# Minibinder design against a Bacillota Coat F domain-containing protein

The target is a Coat F domain-containing protein from Bacillota, and the sequence shown may be a single domain of it. Its binding site is mostly helical, with leucine, methionine and alanine among scattered charges, and includes a loop carrying serine and aspartate.

Target sequence: MRQLTPVEVLSLAKLLEMETNALTVAQASLMAISDEQLKTMTQAGIAATQARVAGLQQFVVENKITTAGYGLEKQTQVSGEVQ

The binder has 79 residues and meets the site with two helices and the loop between them.

Starting binder sequence: DKFLNGLIEETKEALAFVEAYEKVVNAQPPRDDKGHDLAVEALKKSLKIQRETKKEVIADLEGVRAELEAEEAAAKGNN

Structure prediction before any mutation:
């Protein structure tokens, strides 16, 4: 386990922002595309971008960056007893 | 470092796809289809940014990997 360097954190942020923006553009463009090759590549790009965002989020979890420093189990006592 | 290596390799694979995708987009002729032409222009701008950002990230992360490997080698050779 290691802490991510500032460069790595910035890179993850850049990629996540860029992939999200790219997804929006590709999704908005897909229905207007009339060239079959371009439409197929755009569909493949959408699927790949979605998978990459999921993979980037997995890297954050596997590096334990978001939860490693908190220490306590954050359990809000929630009673399901509504009577 | 499996996570750093994986991120670099995934980003390189994504860059290769972006470059191939950009070639197809850039080869599109104007059409009598305003919606298609607008989509092509939006994709050109998006893909250029994607290519530039991914290249920058790869270079930065490869720099980080080299630094971490040097630190690990130094730690193993301590005495």
């Amino acid at each position: 386990m290691r802490q991510l360097t500032p460069v790595e954190v910035l890179s993850l942020a850049k990629l996540l922002e860029m992939e999200t923006n790219a997804l929006t553009v590709a999704q908005a463009s897909l229905m207007a595309i009339s060239d079959e090759q371009l439409k197929t590549m755009t569909q493949a790009g959408i699927a790949a971008t979605q998978a990459r965002v999921a993979g980037l989020q997995q890297f954050v979890v596997e590096n334990k960056i978001t939860t490693a420093g908190y220490g306590l189990e954050k359990q809000t006592q929630v009673s399901g007893e509504v009577q | 470092d499996k996570f750093l290596n994986g991120l670099i390799e995934e980003t390189k694979e994504a860059l290769a796809f972006v470059e191939a995708y950009e070639k197809v987009v850039n080869a599109q002729p104007p059409r009598d289809d305003k919606g298609h032409d607008l989509a092509v222009e939006a994709l050109k701008k998006s893909l250029k940014i994607q290519r530039e950002t991914k290249k920058e990230v790869i270079a930065d992360l490869e720099g980080v990997r080299a630094e971490l490997e040097a630190e690990e080698a130094a730690a193993k050779g301590n005495n």

At the start, binder helix 1 lies against target Met41 and Thr42, the connecting loop meets target Ser34 and Asp35, and helix 2 runs along the target from Ser29 to Val7. All structures and outcomes here are a computer model's predictions, not laboratory measurements. Substitutions are always in the binder, and each variant is made from and compared with the running best, initially the starting design.

## Variant 1: Tyr21→Phe

Tyr21, in helix 1, rests against target Met41 and Thr42 and hydrogen-bonds to the threonine. The calculation is indifferent to replacing it with phenylalanine. The ring keeps both neighbors and gives up the hydrogen bond, which suggests that the hydroxyl adds little. The starting design remains the running best.

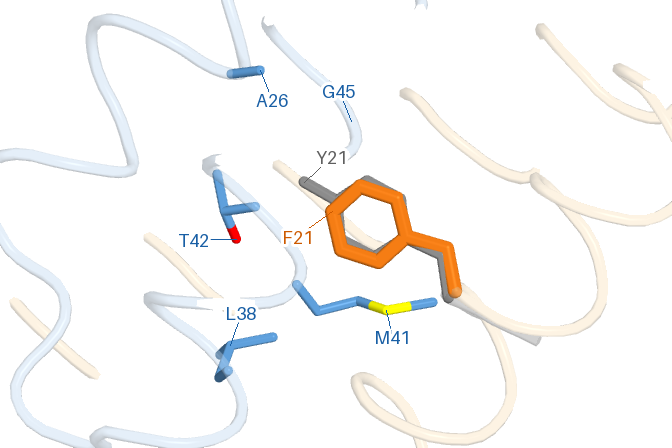
Tyr21→Phe, with the old side chain in gray, the new one in orange, and target residues including Met41 and Thr42 in blue. The close-ups each come from a single predicted structure, whose polar contacts are dashed; the text follows the consensus of the predictions, so the two can differ.

## Variant 2: Phe17→Ser and Asp33→Leu

Phe17 in helix 1 covers target Met41 and Gly45, while Asp33 in the loop hydrogen-bonds to target Ser34. The variant is expected to bind about as well as the running best and is not kept. Ser17 has no stable partner, Leu33 only grazes target Ser34, and binder Gln28 loses its hydrogen bond to target Asp35. The contacts do not explain why these losses are tolerated.

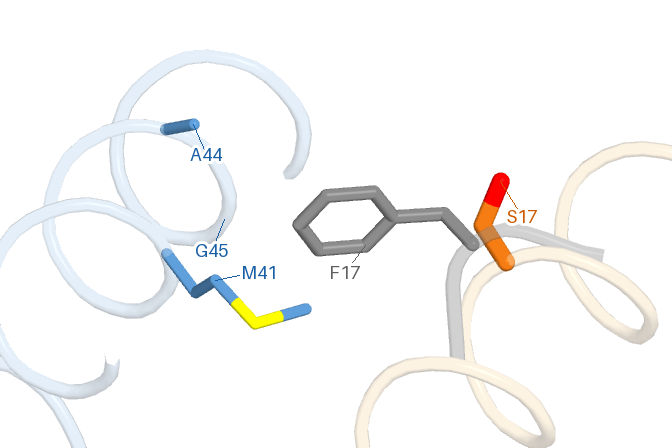
Phe17→Ser beside target Met41, Ala44 and Gly45.

## Variant 3: Val25→Ala and Asp37→Glu

Val25 in helix 1 only brushes target Leu38, and Asp37 in helix 2 makes no lasting contact with the target. The calculation favors this pair, and the variant becomes the running best.

Neither new side chain engages the target more than the old one, but binder Leu43 now reaches target Ile33. A small adjustment in how the helices sit may be responsible, though neither substitution can be credited alone.

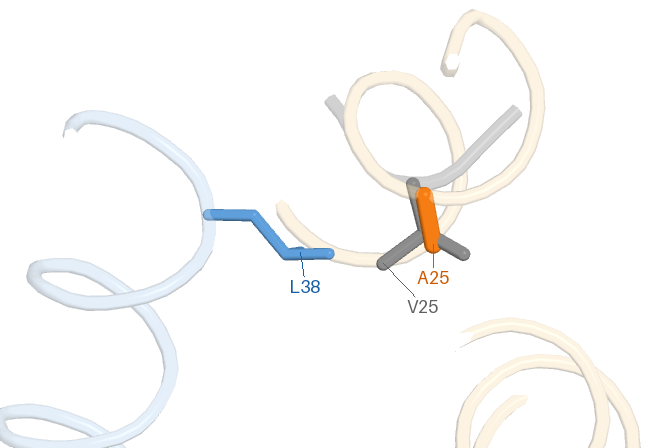
Val25→Ala near target Leu38.

## Variant 4: Leu43→Trp and Lys54→Gln

In helix 2, Leu43 fits among target Ser29, Ile33 and Leu38. Lys54, farther along, touches target Met18 and forms a salt bridge with Glu19, close to the like charge of target Arg52. A much weaker binder is expected, and the pair is discarded.

Trp43 trades the leucine's partners for target Ala26, and Gln54 retains only Met18. Binder Leu7 gains target Leu12, but Phe17 and Val24 in the same helix lose some packing. The indole may be too large for the leucine's niche, although the lost salt bridge could also contribute.

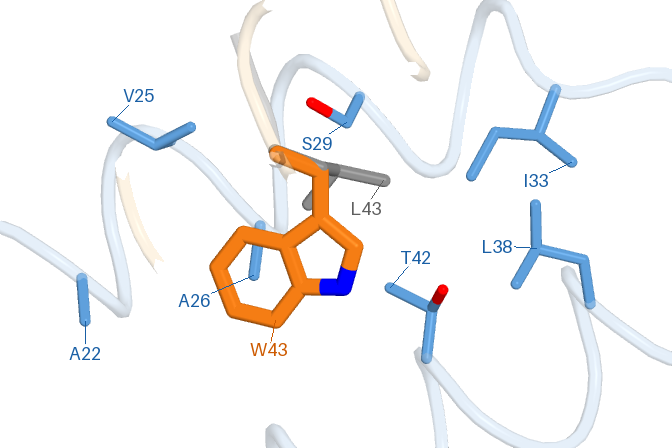
Leu43→Trp among target Ala26, Ser29, Ile33 and Leu38.

## Variant 5: Val18→Ala and Tyr21→Trp

Val18 in helix 1 has no regular target partner. Tyr21 contacts target Leu38, Met41 and Thr42, with a hydrogen bond to the last. Predicted binding hardly changes, so the running best stands. Trp21 keeps the hydrogen bond and adds target Ala26 and Gly45, but leaves Leu38, while binder Val24 loses target Met41. Gains and losses plausibly cancel.

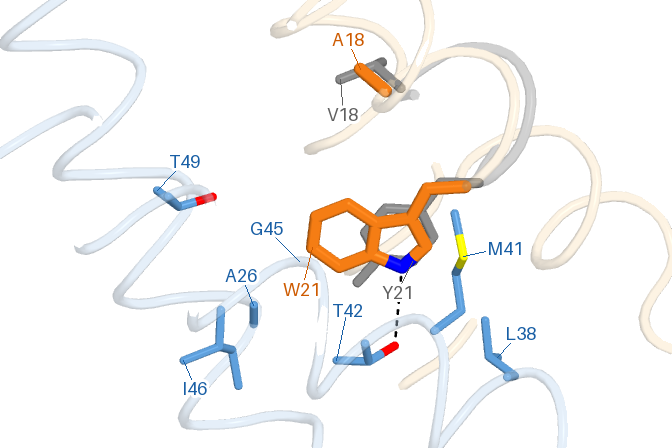
Tyr21→Trp and Val18→Ala with target Ala26, Leu38, Met41, Thr42 and Gly45.

## Variant 6: Val24→Trp

Val24, late in helix 1, nestles against target Gln37, Leu38 and Met41. Tryptophan here is strongly disfavored by the calculation and is dropped. It touches the same residues, but binder Phe17 loses target Ala44, and binder Tyr21 loses its packing against target Leu38 and Thr42. The broad, fused ring system probably wedges the neighboring part of the helix away.

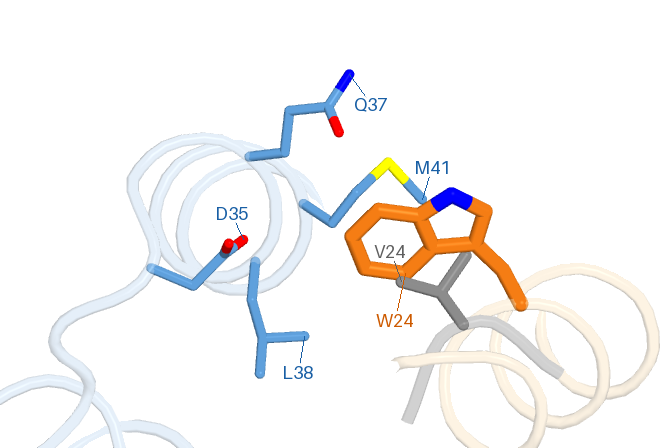
Val24→Trp against target Gln37, Leu38 and Met41.

## Variant 7: Ala20→Met and His36→Thr

Ala20 in helix 1 skims target Met41. His36 in helix 2 leans on target Ser34 and hydrogen-bonds to its backbone and side chain. This variant is expected to be a weaker binder and is set aside.

Met20 adds no real packing, while Thr36 bonds to the backbone of target Ala32 instead. Binder Ala39 gains a backbone hydrogen bond to target Ser29, but binder Asp33 loses its bond to target Ser34, and binder Arg31 its packing against target Asp35. A looser hold on the target loop is a likely cause, though the substitutions are not tested separately.

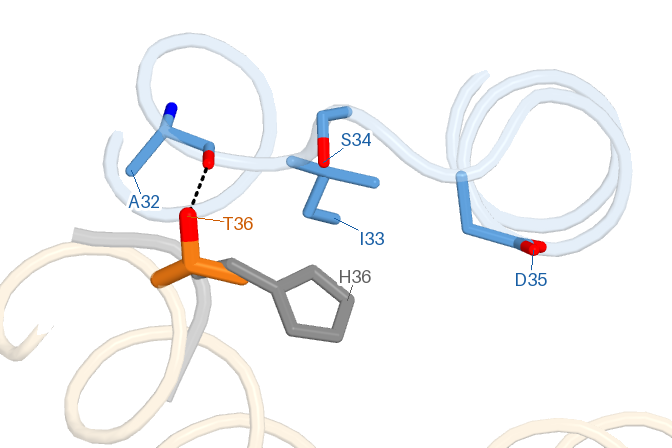
His36→Thr beside target Ala32, Ile33, Ser34 and Asp35.

## Variant 8: Leu4→Tyr and Ser46→Glu

Binder Leu4 in helix 1 lightly touches target Arg2 and Glu8, and Ser46 in helix 2 sits against target Val25. The calculation disfavors the pair by a wide margin, so neither is kept.

Tyr4 packs and hydrogen-bonds with both its neighbors. Glu46 spreads over target Asn21, Ala22 and Val25, bonding to the backbone of Ala22. Despite further packing gains elsewhere, binder Asp1 loses its salt bridge to target Arg2, and binder His36 loses a hydrogen bond to target Ser34. Those losses, or the cost of burying a carboxylate on an uncharged patch, may outweigh the new contacts.

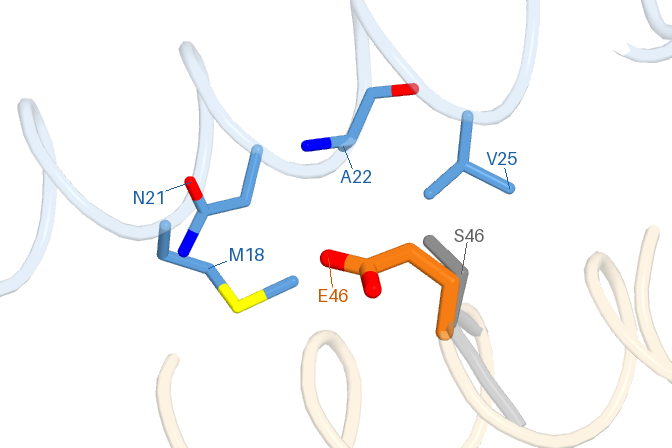
Ser46→Glu with target Met18, Asn21, Ala22 and Val25.

## Variant 9: Ser46→Met

Ser46, next to target Val25, now changes alone to a flexible, nonpolar residue. The prediction is level with the running best, which stays. Met46 contacts target Ala22 as well as Val25, so there seems to be room for a longer side chain, but little reward for filling it.

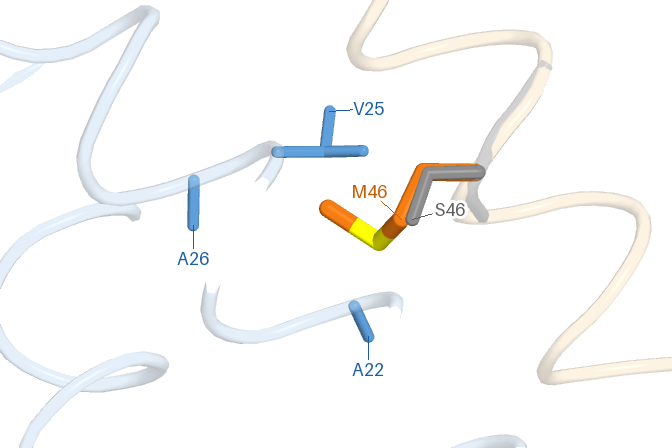
Ser46→Met near target Ala22, Val25 and Ala26.

## Variant 10: Leu7→Tyr and Val40→Leu

Leu7 in helix 1 makes glancing contact with target Leu12, Leu15 and Leu56, as Val40 in helix 2 does with target Leu38. Binding is expected to be far weaker, and the variant is rejected.

Tyr7 presses against target Leu12 and Leu15 and hydrogen-bonds to the Leu12 backbone, while Leu40 stays peripheral. Binder Phe3, Leu43 and Leu61 lose target Leu12, Leu38 and Ser11, respectively. Such scattered losses suggest that added bulk at one or both positions unseats the binder.

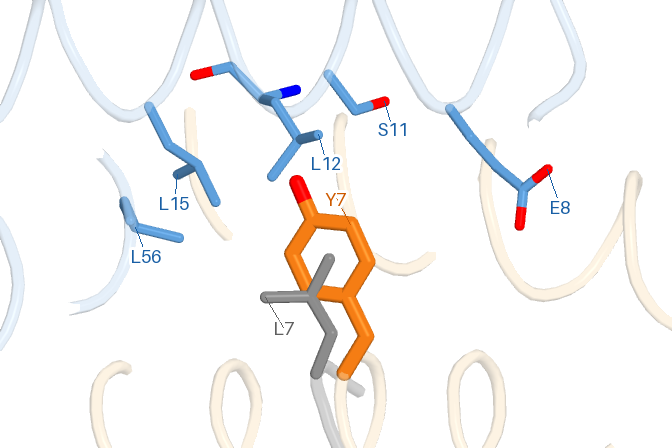
Leu7→Tyr among target Leu12, Leu15 and Leu56.

## Variant 11: Tyr21→Phe

This substitution recurs in the design carrying Ala25 and Glu37, where Tyr21 touches target Leu38, Met41 and Thr42 and hydrogen-bonds to Thr42. Again the calculation has no preference, and tyrosine stays. Phe21 preserves the packing without the bond, supporting the idea that the ring matters more than the hydroxyl.

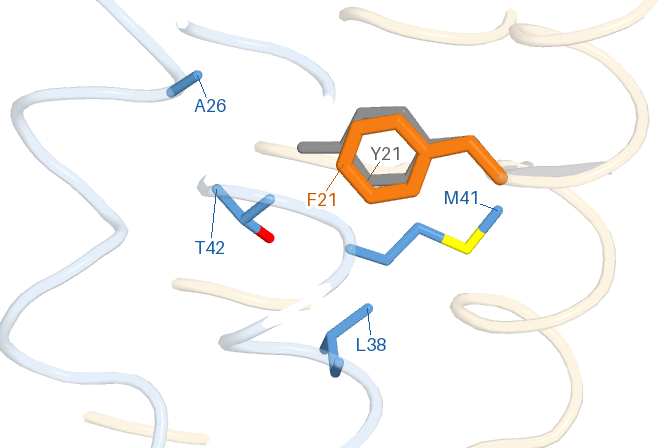
Tyr21→Phe with target Ala26, Leu38, Met41 and Thr42.

## Variant 12: Thr11→Gly

Thr11, in helix 1, just reaches target Leu15. Glycine leaves expected binding essentially unchanged and is not adopted. It makes no persistent target contact, and the threonine presumably offers little to lose. Glycine's usual tendency to destabilize helices is not apparent in this outcome.

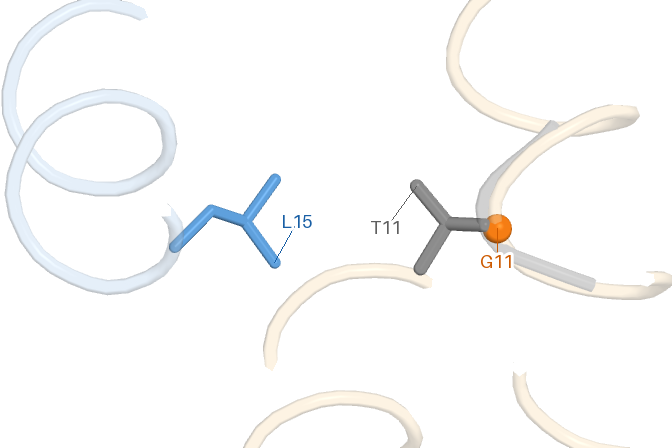
Thr11→Gly near target Leu15.

## Variant 13: Phe3→Val

At the start of helix 1, Phe3 lies among target Met1, Leu4, Leu12 and Phe59. Valine is disfavored by the calculation, so phenylalanine remains. Val3 reaches only target Phe59, probably because a short, branched side chain cannot span this hydrophobic cluster as the ring does.

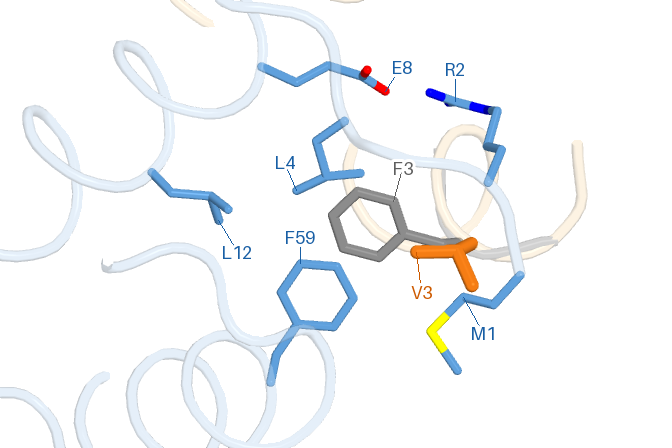
Phe3→Val among target Met1, Leu4, Leu12 and Phe59.

## Variant 14: Ala25→Arg

Ala25 in helix 1 has only marginal contact with target Leu38. With arginine there, the design is expected to be a weaker binder and is not retained. Arg25 is just as marginal, but binder Leu43 loses target Ile33. That contact is seen with alanine and not with valine or arginine, so a small residue here may let the binder settle closer.

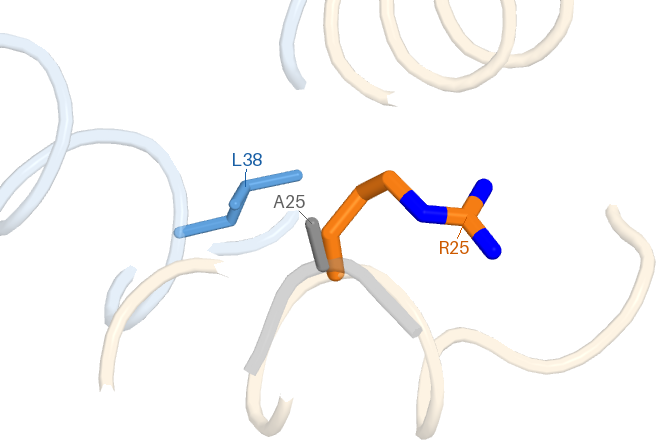
Ala25→Arg near target Leu38.

## Variant 15: Ala20→Lys and Tyr21→Trp

In helix 1, Ala20 grazes target Met41, while Tyr21 contacts target Leu38, Met41 and its hydrogen-bond partner Thr42. The calculation neither favors nor disfavors the pair, leaving the running best in place.

Lys20 stays at the fringe, and Trp21 again exchanges target Leu38 for Ala26 and Gly45. Binder Ala39 gains target Ala32 and a backbone hydrogen bond to Ser29, while binder Leu43 loses target Ser29 and Ile33. Contact appears to be redistributed without net benefit.

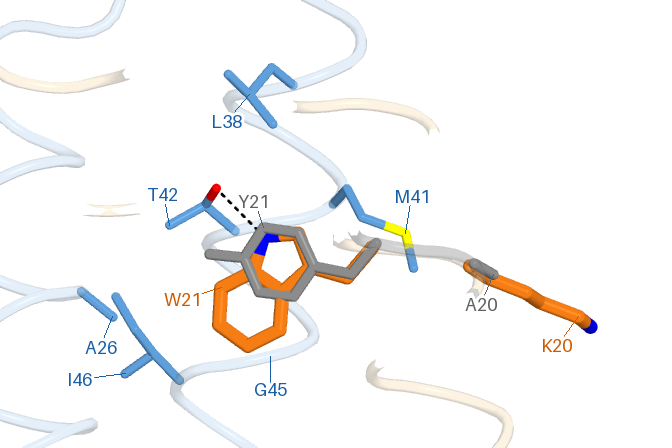
Tyr21→Trp and Ala20→Lys with target Ala26, Leu38, Met41, Thr42 and Gly45.

## Variant 16: Lys54→Phe

Lys54 in helix 2 lies on target Met18 and pairs with Glu19, with the positive target Arg52 nearby. The phenylalanine variant is expected to be a stronger binder and becomes the running best.

Phe54 packs against target Leu15, Met18 and Glu19. Covering nonpolar surface and removing the repulsion from Arg52 probably more than repay the lost salt bridge. Glutamine also removes the charge in variant 4, but adds no packing, and its effect cannot be separated from that of Leu43→Trp.

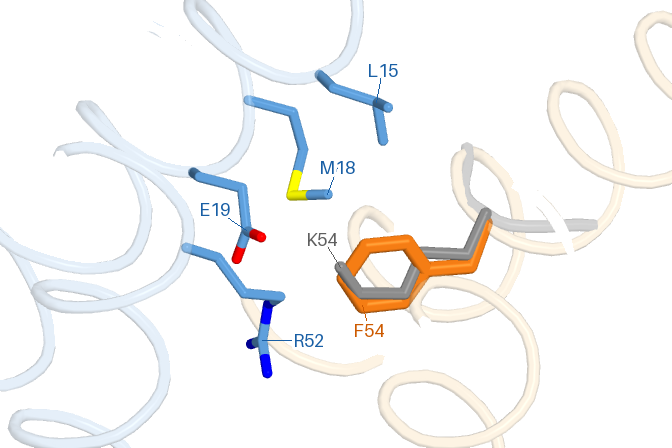
Lys54→Phe beside target Leu15, Met18, Glu19 and Arg52.

## Variant 17: Val24→Tyr

Val24 in helix 1 still contacts target Gln37, Leu38 and Met41. Tyrosine comes out about even in the calculation and is not carried forward. It keeps those partners and hydrogen-bonds to target Asp35, while binder Gln28 loses its own bond to Asp35 and binder Leu43 loses target Leu38. A single ring may fit where tryptophan does not, although the two variants also differ at position 54.

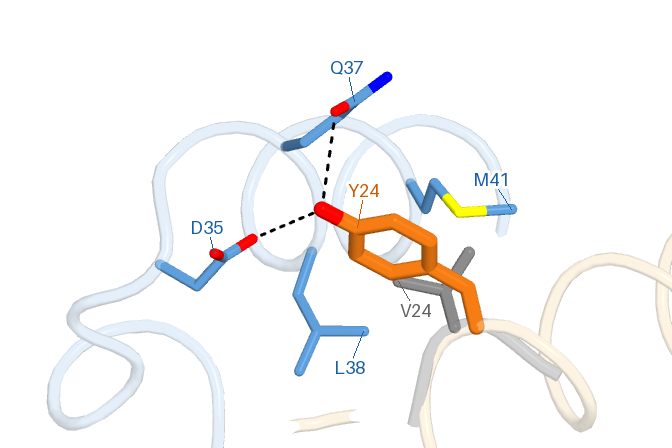
Val24→Tyr with target Asp35, Gln37, Leu38 and Met41.

## Variant 18: Asp1→Ser and Arg31→Glu

Asp1, at the binder's N-terminus, forms a salt bridge with target Arg2, and Arg31 in the loop lies against target Asp35 and forms another. Expected binding is much the same, and the running best is unchanged. Ser1 scarcely reaches Arg2, while Glu31 hydrogen-bonds to target Ser34. The bridges may be worth little, as is common for exposed ion pairs, or the new bond may compensate.

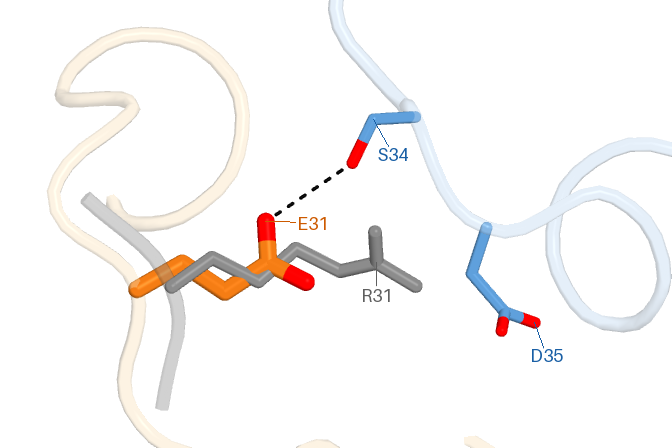
Arg31→Glu near target Ser34 and Asp35.

## Variant 19: Ala39→Asn

Ala39 in helix 2 sits against target Ser29. The calculation disfavors asparagine, and alanine is retained. Asn39 finds no stable partner, and target Asp35 loses its hydrogen bond with binder Gln28 and its packing and salt bridge with binder Arg31. The larger, polar side chain probably fits this close approach poorly and disturbs the adjacent loop.

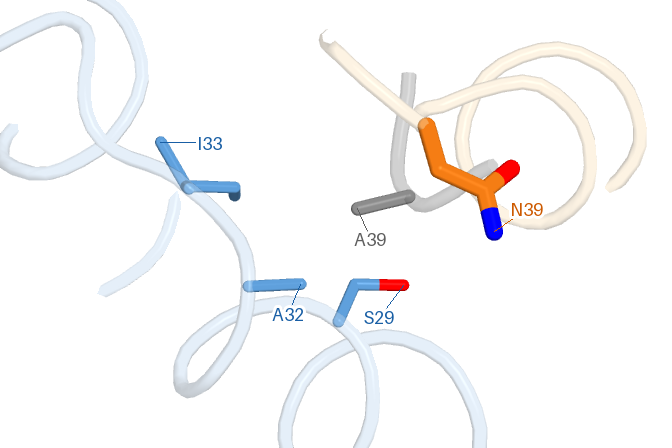
Ala39→Asn beside target Ser29, Ala32 and Ile33.

## The final design: Val25→Ala, Asp37→Glu and Lys54→Phe

The overall best is variant 16, which inherits the substitutions of variant 3. The calculation strongly favors it over the starting design and predicts its interface with confidence.

Final binder sequence: DKFLNGLIEETKEALAFVEAYEKVANAQPPRDDKGHELAVEALKKSLKIQRETFKEVIADLEGVRAELEAEEAAAKGNN

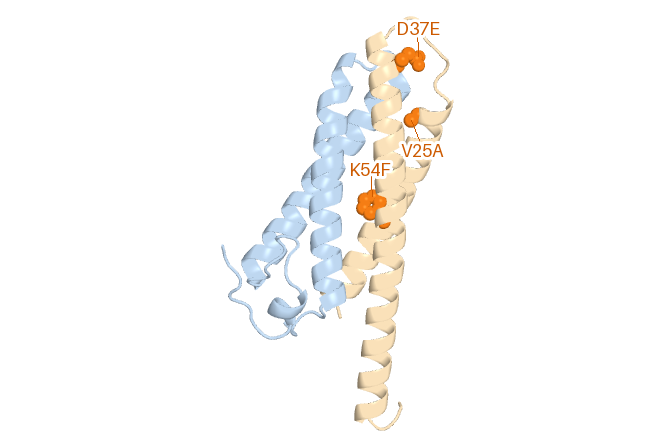
The final complex, with the target in pale blue, the binder in pale orange, and the side chains changed by Val25→Ala, Asp37→Glu and Lys54→Phe as orange spheres.

## What the target wants from a binder

The predictions favor nonpolar side chains sized to their patches. On the binder, Phe3 spans target Leu4, Leu12 and Phe59, Phe54 covers target Leu15 and Met18, and Leu43 fits among target Ser29, Ile33 and Leu38. Binder position 21 accepts tyrosine, phenylalanine or tryptophan against target Met41 and Thr42, and position 24 accepts valine or tyrosine. Near the target loop, the predictions favor alanine at binder positions 25 and 39, and probably His36 for its hydrogen bonds to target Ser34. The salt bridges tested and the hydroxyl of binder Tyr21 appear dispensable.

In the binder, the predictions argue against valine at 3, tryptophan at 24, arginine at 25 and asparagine at 39. Tyrosine at 7, threonine at 36, tryptophan at 43 and glutamate at 46 are also suspect, though each appears only alongside another substitution. A larger side chain is favored here when it adds packing while leaving the rest of the interface seated.